Redesigning an antibody Fv against a bacterial DUF6810 domain-containing protein

The starting design is an antibody Fv that sits across loops and helices of a bacterial DUF6810 domain-containing protein.

Target: MRKIITLFVFTILLSSCASEPEFIPIEKITEADKNYTIEDFKEIKFKQATQYDTRDLPGAISAYYGFIKNDQGKPNDYEIRFYESHISAVENGKKYAENISGENGCIKKQCSFFLENLKHRQKISEPSNVAGGAGNGIPIPKYQAYVIYGNFILLCPGYNENEALKSCTIIVKSLS

Starting Fv: VH: EVQLVESGGGLVQPGGSLRLSCAASGFTFRDYIMVWVRQAPGKGLEWVAFIRVFGNLTYYADTMKGRFTISRDNSKNTLYLQMNSLRAEDTAVYYCTRYNVIRPDDQVWGQGTLVTVSS VL: DIQMTQSPSSLSASVGDRVTITCSASSSVYYVYWYQQKPGKSPKPWIYRTSNLQSGVPSRFSGSGSGTDFTLTISSLQPEDFATYYCQHYYRRPYTFGQGTKVEIK

Residues are numbered sequentially along each chain, not by an antibody scheme. The light chain gathers tyrosines and an arginine around the target's E31–N35 loop. The heavy chain covers the target's tail, V172–S176, and each chain pairs an arginine with target E43. All structures here are computed, and every binding verdict is a prediction drawn from a modelled interface, not a measurement.

1. Q: Is predicted binding diminished by light R49S with light Y91W? A: Yes, greatly. In CDR-L2, R49 forms a salt bridge with target D33 and hydrogen-bonds to the backbone of target E31, while Y91 in CDR-L3 leans on target K34. The variant has no reliable placement. Serine lacks arginine's reach and charge, a plausible cause, though the bulkier tryptophan could also be responsible.

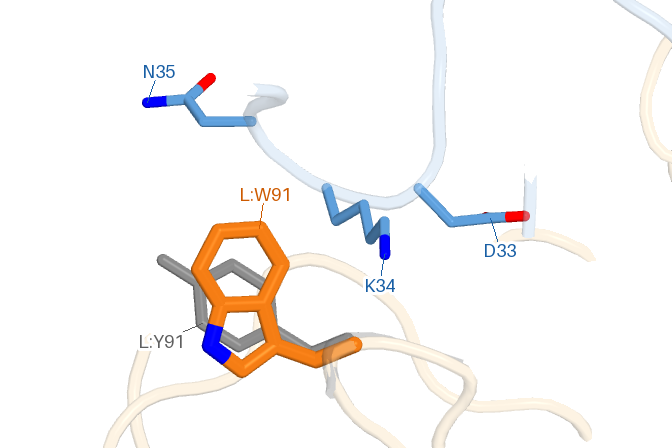
Light Y91W, laid onto the earlier pose near target D33, K34 and N35, with the old side chain gray, the new one orange and target residues blue. Throughout, dashed lines are the polar contacts of just the one model drawn; the discussion ignores those that don't recur across predictions.

2. Q: Consider heavy I102A. Does it raise, lower or preserve predicted binding? A: It lowers it sharply. This CDR-H3 isoleucine nestles against target I26, V172 and K173, and with alanine the model cannot settle on a pose. The swap comes alone, so it suggests that this greasy patch needs a substantial hydrophobic side chain.

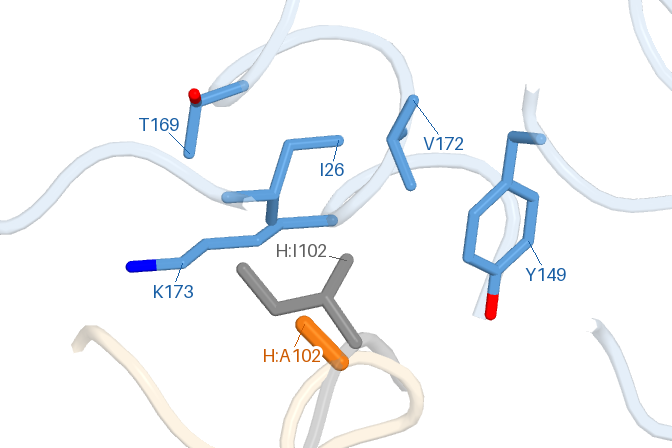
Heavy I102A with target I26, Y149, T169, V172 and K173.

3. Q: Do heavy Y32R and light Y31W compromise predicted binding? A: Yes, badly. Heavy Y32 in CDR-H1 only grazes target K173, whereas light Y31 in CDR-L1 hydrogen-bonds to target E31 and rests against D33. No dependable pose emerges. Arginine may repel the lysine, and tryptophan gives up the bonding hydroxyl, but this step cannot separate the two.

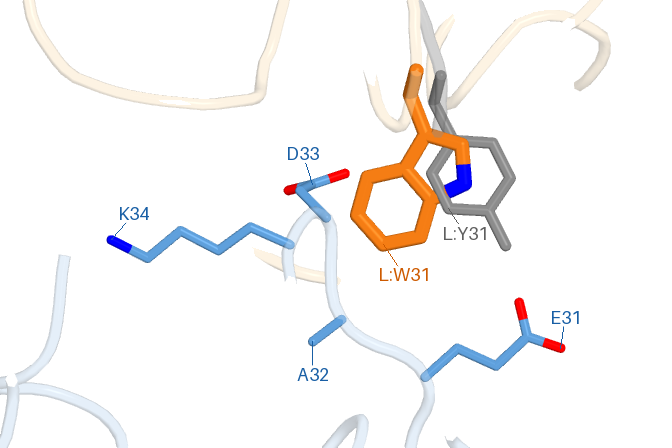
Light Y31W, laid onto the earlier pose beside target E31, A32, D33 and K34.

4. Q: Would one expect heavy V101L to bind less well than the running best? A: No, comparable binding is predicted. This CDR-H3 residue keeps its backbone hydrogen bond to target Y149, while the longer side chain trades target V172 and K173 for L175 and S176. One set of contacts seems as good as the other, and valine stays.

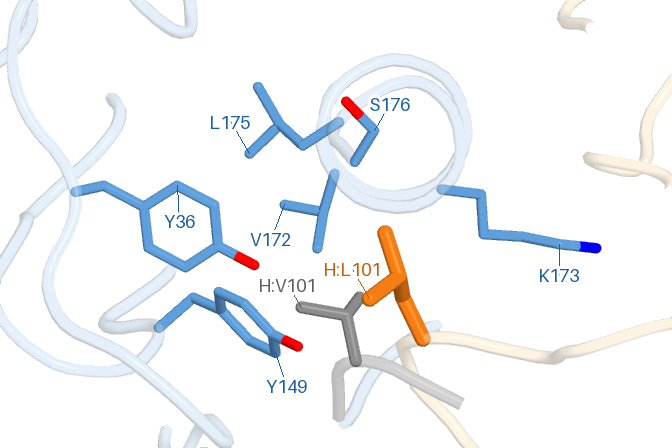
Heavy V101L among target Y36, Y149, V172, K173, L175 and S176.

5. Q: Is modelled binding diminished by heavy L57F with light R93G? A: Yes, severely. L57 in CDR-H2 merely brushes target E43–K45, while R93 in CDR-L3 forms a salt bridge with E43. The variant's pose is too uncertain to read. Losing the charge pair and loosening the loop with glycine could explain this, as could crowding by phenylalanine.

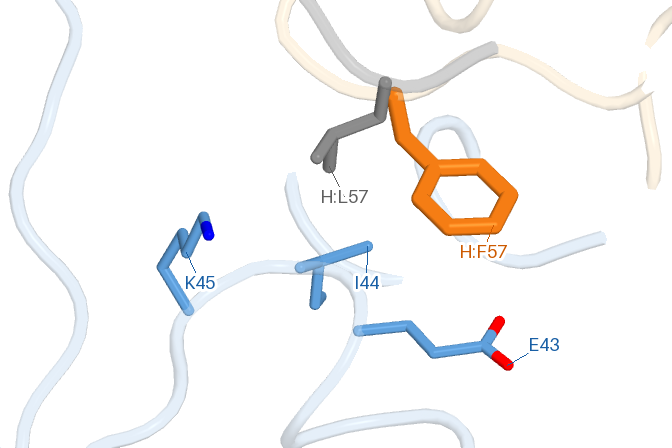
Heavy L57F, laid onto the earlier pose next to target E43, I44 and K45.

6. Q: Consider light Y30S with light Y31R. What happens to predicted binding? A: It falls a long way. In CDR-L1, Y30 lies along target D33–N35 and hydrogen-bonds to N35, whereas serine hardly reaches them. R31 forms a salt bridge with target E31, replacing the tyrosine's hydrogen bond, but loses its contact with D33. A new charge pair apparently cannot make up for two lost rings.

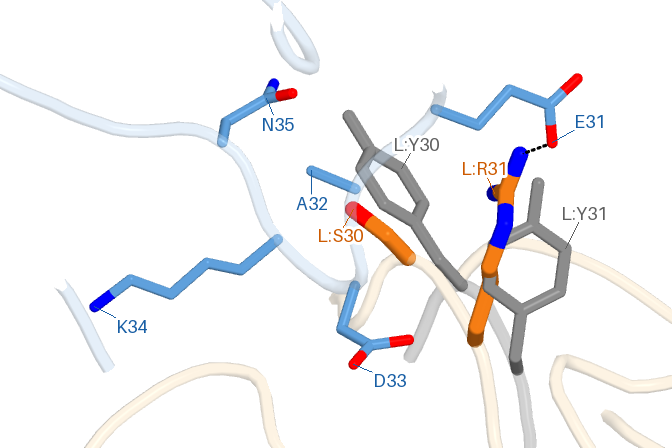
Light Y30S and Y31R along target E31–N35.

7. Q: Does heavy I33A compromise predicted binding? A: No, it is essentially intact. Shortening this CDR-H1 side chain removes most of its contact with target S176, but heavy Y99 now meets that residue and heavy L57 settles against target E43. Those gains may offset the loss. With no net advantage, isoleucine stays.

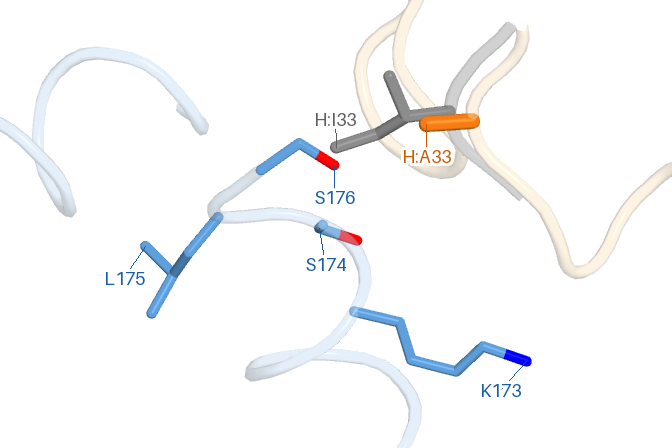
Heavy I33A beside target K173–S176.

8. Q: Is heavy R52N with heavy R103Q expected to bind less well than the running best? A: No, better binding is predicted. In CDR-H2, R52 gives up its salt bridge with target E43 and its packing against E43 and I44, and asparagine only skims I44 and S174. In CDR-H3, a faint contact with target I24 disappears. Meanwhile, heavy L57 closes onto target E43 and heavy I102 onto target Y149. Shedding two long, charged side chains may let their neighbours fit better, though neither swap is tested alone. Both enter the running best.

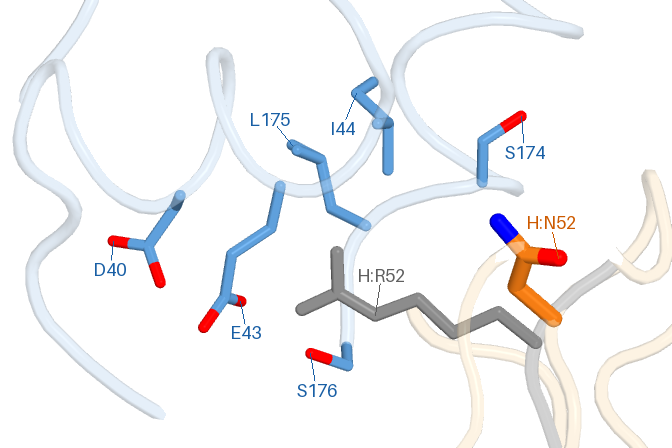
Heavy R52N with target D40, E43, I44 and S174–S176.

9. Q: Is predicted binding diminished in the heavy G26L variant? A: No, it is about the same. The CDR-H1 glycine just grazes target P21, and leucine finds no lasting partner, as might be expected at the rim of the interface. A salt bridge appears between heavy D31 and target K173 without a clear benefit, and the swap is dropped.

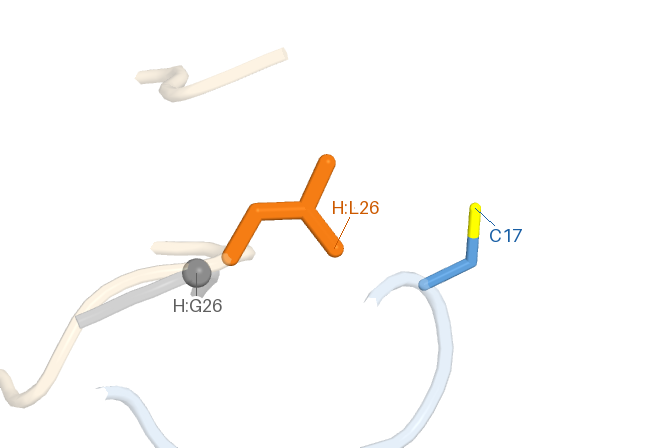
Heavy G26L with target C17.

10. Q: Consider heavy V53S with heavy F54S. Do they raise, lower or preserve modelled binding? A: They lower it drastically. In CDR-H2, V53 rests on target K173 and S174, and F54 covers target D71, I170 and S174. With two serines, no trustworthy pose remains. Small polar side chains probably leave too little surface to hold this face of the helix.

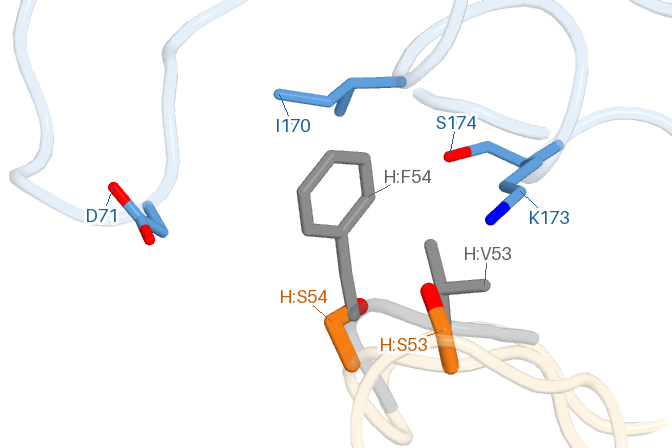
Heavy V53S and F54S near target D71, I170, K173 and S174.

11. Q: Does heavy V53A compromise computed binding? A: No, it holds about level. Alanine lets go of target K173 and S174, and heavy I102 loses target Y149, while light R49 gains contact with target E31. Valine stays, but its bulk looks dispensable. That points to F54S as the likelier problem in step 10, although serine at position 53 could carry its own cost.

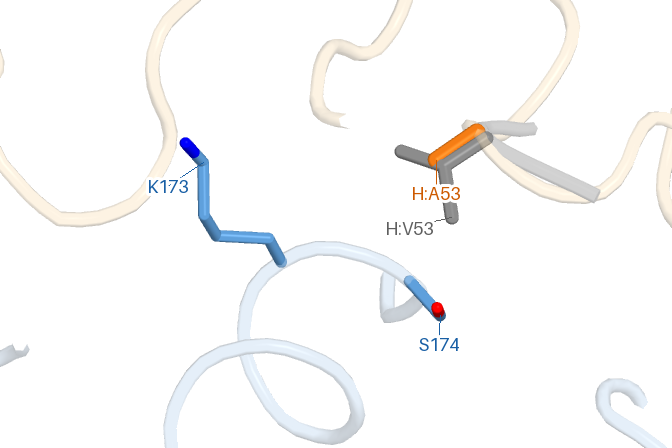
Heavy V53A beside target K173 and S174.

12. Q: Would one expect heavy N56Y to bind less well than the running best? A: No, stronger binding is predicted. The CDR-H2 asparagine scarcely reaches target K45, but tyrosine lies against I44 and K45 and hydrogen-bonds to the I44 backbone. A ring tipped with a hydroxyl seems well suited to a spot offering both nonpolar surface and an exposed backbone. Heavy D31 also pairs with target K173, while heavy F54 loses target I170. The swap is carried forward.

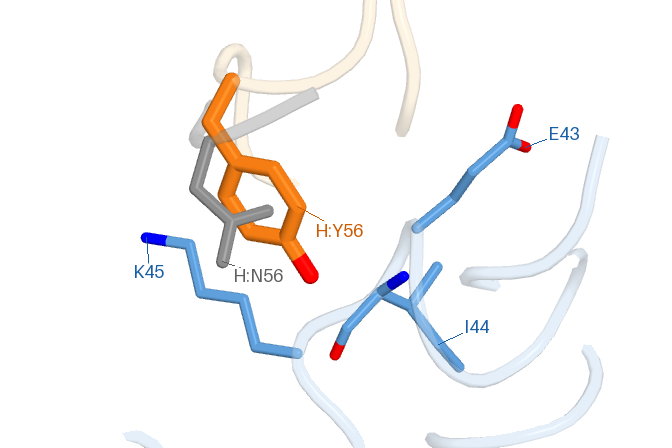
Heavy N56Y with target E43, I44 and K45.

13. Q: Is predicted binding diminished by heavy Y99R with light Y30H? A: No, it is enhanced. In CDR-H3, arginine turns a hydrogen bond with target D33 into a salt bridge. In CDR-L1, histidine keeps a ring against target D33–N35 and exchanges the hydrogen bond to N35 for one to the backbone of target A32. Light R49 gains contact with target E31, and light R93 loses a hydrogen bond to target S176. More positive charge plausibly suits this acidic loop, but the credit belongs to the pair, and both join the running best.

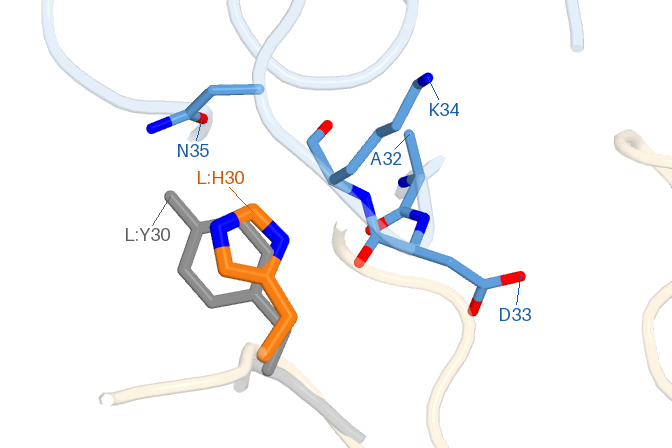
Light Y30H along target A32, D33, K34 and N35.

14. Q: Consider heavy Y56W with heavy L57Y. Which way does predicted binding move? A: Down. In CDR-H2, tryptophan still covers target I44 and K45 but loses the backbone hydrogen bond, while Y57 keeps contact with target E43 and adds a hydrogen bond to it. Target K173 also passes from heavy V53 to heavy V101. The lost bond may matter more than the new one, or two larger rings may displace the loop.

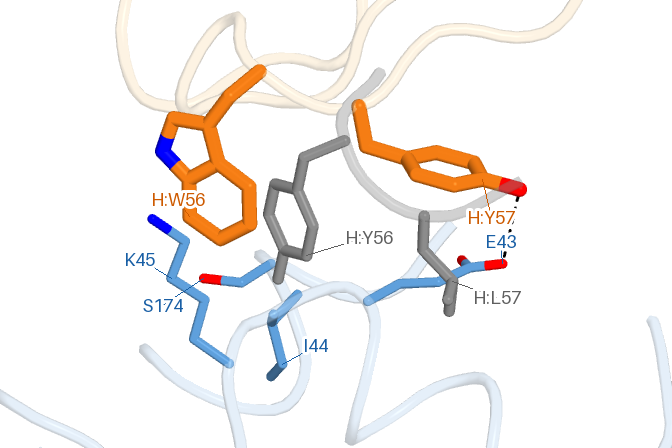
Heavy Y56W and L57Y with target E43, I44, K45 and S174.

15. Q: Does heavy R30S compromise predicted binding? A: No, it is much the same. Neither arginine nor serine at this CDR-H1 position holds on to the target, which probably explains the indifference. Light R49 loses some contact with target E31 at no evident cost, and the running best is unchanged.

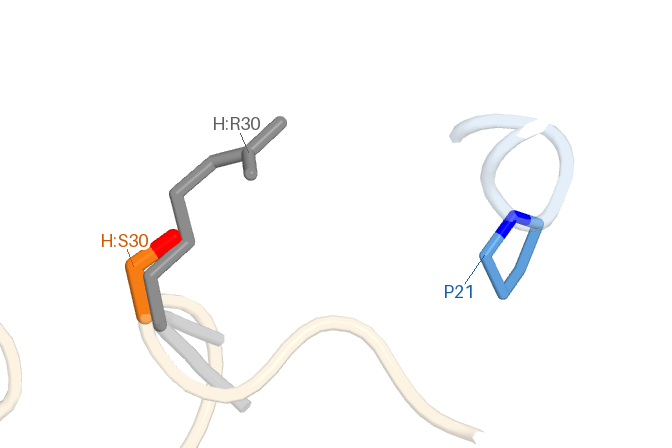
Heavy R30S with target P21.

16. Q: Would one expect heavy L57T to bind less well than the running best? A: Yes, weaker binding is predicted. Like leucine, threonine sits against target E43, and it adds a hydrogen bond to that residue's backbone. As in step 14, target K173 shifts from heavy V53 to heavy V101. The contacts do not clearly explain the drop, though leucine's shape may simply suit this part of CDR-H2 better.

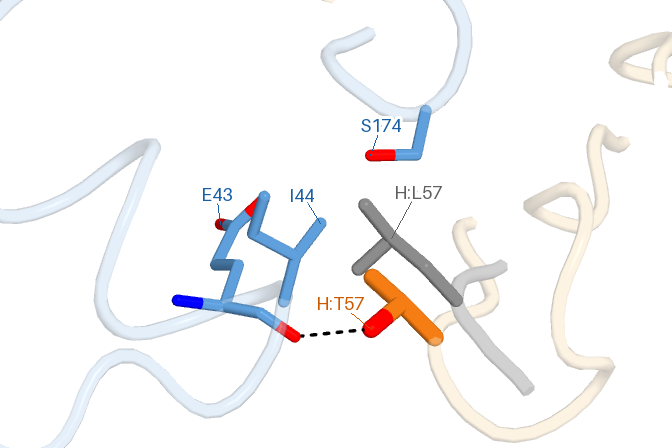
Heavy L57T near target E43, I44 and S174.

17. Q: Is modelled binding diminished by heavy Q103D with light Y33H? A: Yes, it is diminished. Heavy position 103 in CDR-H3 has no stable partner before or after. In CDR-L1, histidine keeps the hydrogen bond to target D33 but loses tyrosine's packing there. Heavy V53, V101 and I102 also lose target K173, V172 and Y149, respectively. Either the smaller ring or the new negative charge could be loosening the fit.

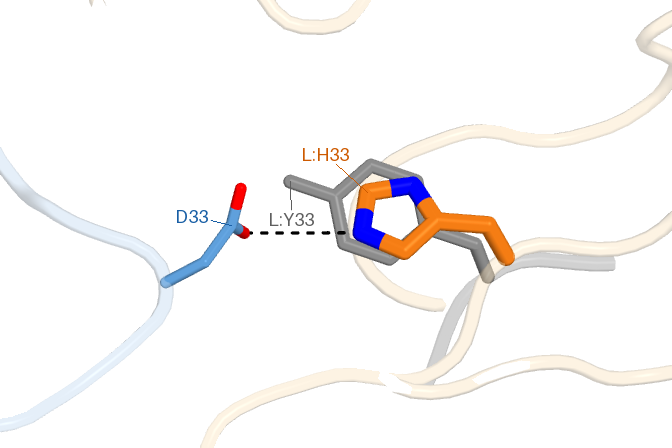
Light Y33H beside target D33.

The best design overall comes from step 13 and carries heavy R52N, N56Y, Y99R and R103Q, plus light Y30H. It is predicted to bind far better than the start, and its modelled interface is a confident one.

Final Fv: VH: EVQLVESGGGLVQPGGSLRLSCAASGFTFRDYIMVWVRQAPGKGLEWVAFINVFGYLTYYADTMKGRFTISRDNSKNTLYLQMNSLRAEDTAVYYCTRRNVIQPDDQVWGQGTLVTVSS VL: DIQMTQSPSSLSASVGDRVTITCSASSSVHYVYWYQQKPGKSPKPWIYRTSNLQSGVPSRFSGSGSGTDFTLTISSLQPEDFATYYCQHYYRRPYTFGQGTKVEIK

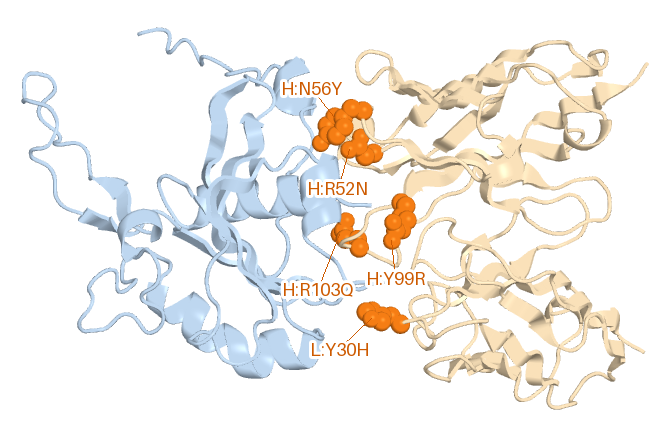
The final complex, with the target pale blue, the binder pale orange and side chains that differ from the start as orange spheres.

So what does this target want? At its E31–N35 loop, the predictions favor positive charge surrounded by rings. Heavy R99 and light R49 pair with target D33, while light H30, Y31, Y33, Y90 and Y91 supply close packing and several hydrogen bonds. Near the target's tail they favor hydrophobic bulk, most clearly heavy I102 against target I26, Y149, V172 and K173, and probably heavy F54 against target S174. At target E43–K45, they favor tyrosine at heavy 56 for its packing and backbone hydrogen bond, with leucine at heavy 57 and light R93 retained as the charge partner for E43.

Heavy positions 26, 30, 33, 53 and 101 each tolerate the single swap tried there. The predictions argue against shrinking heavy I102, putting serines at both heavy 53 and 54, or stripping the rings from CDR-L1. They also caution against chasing polar contacts for their own sake: several variants gain a hydrogen bond or salt bridge and fare worse, while one gives up a salt bridge and improves.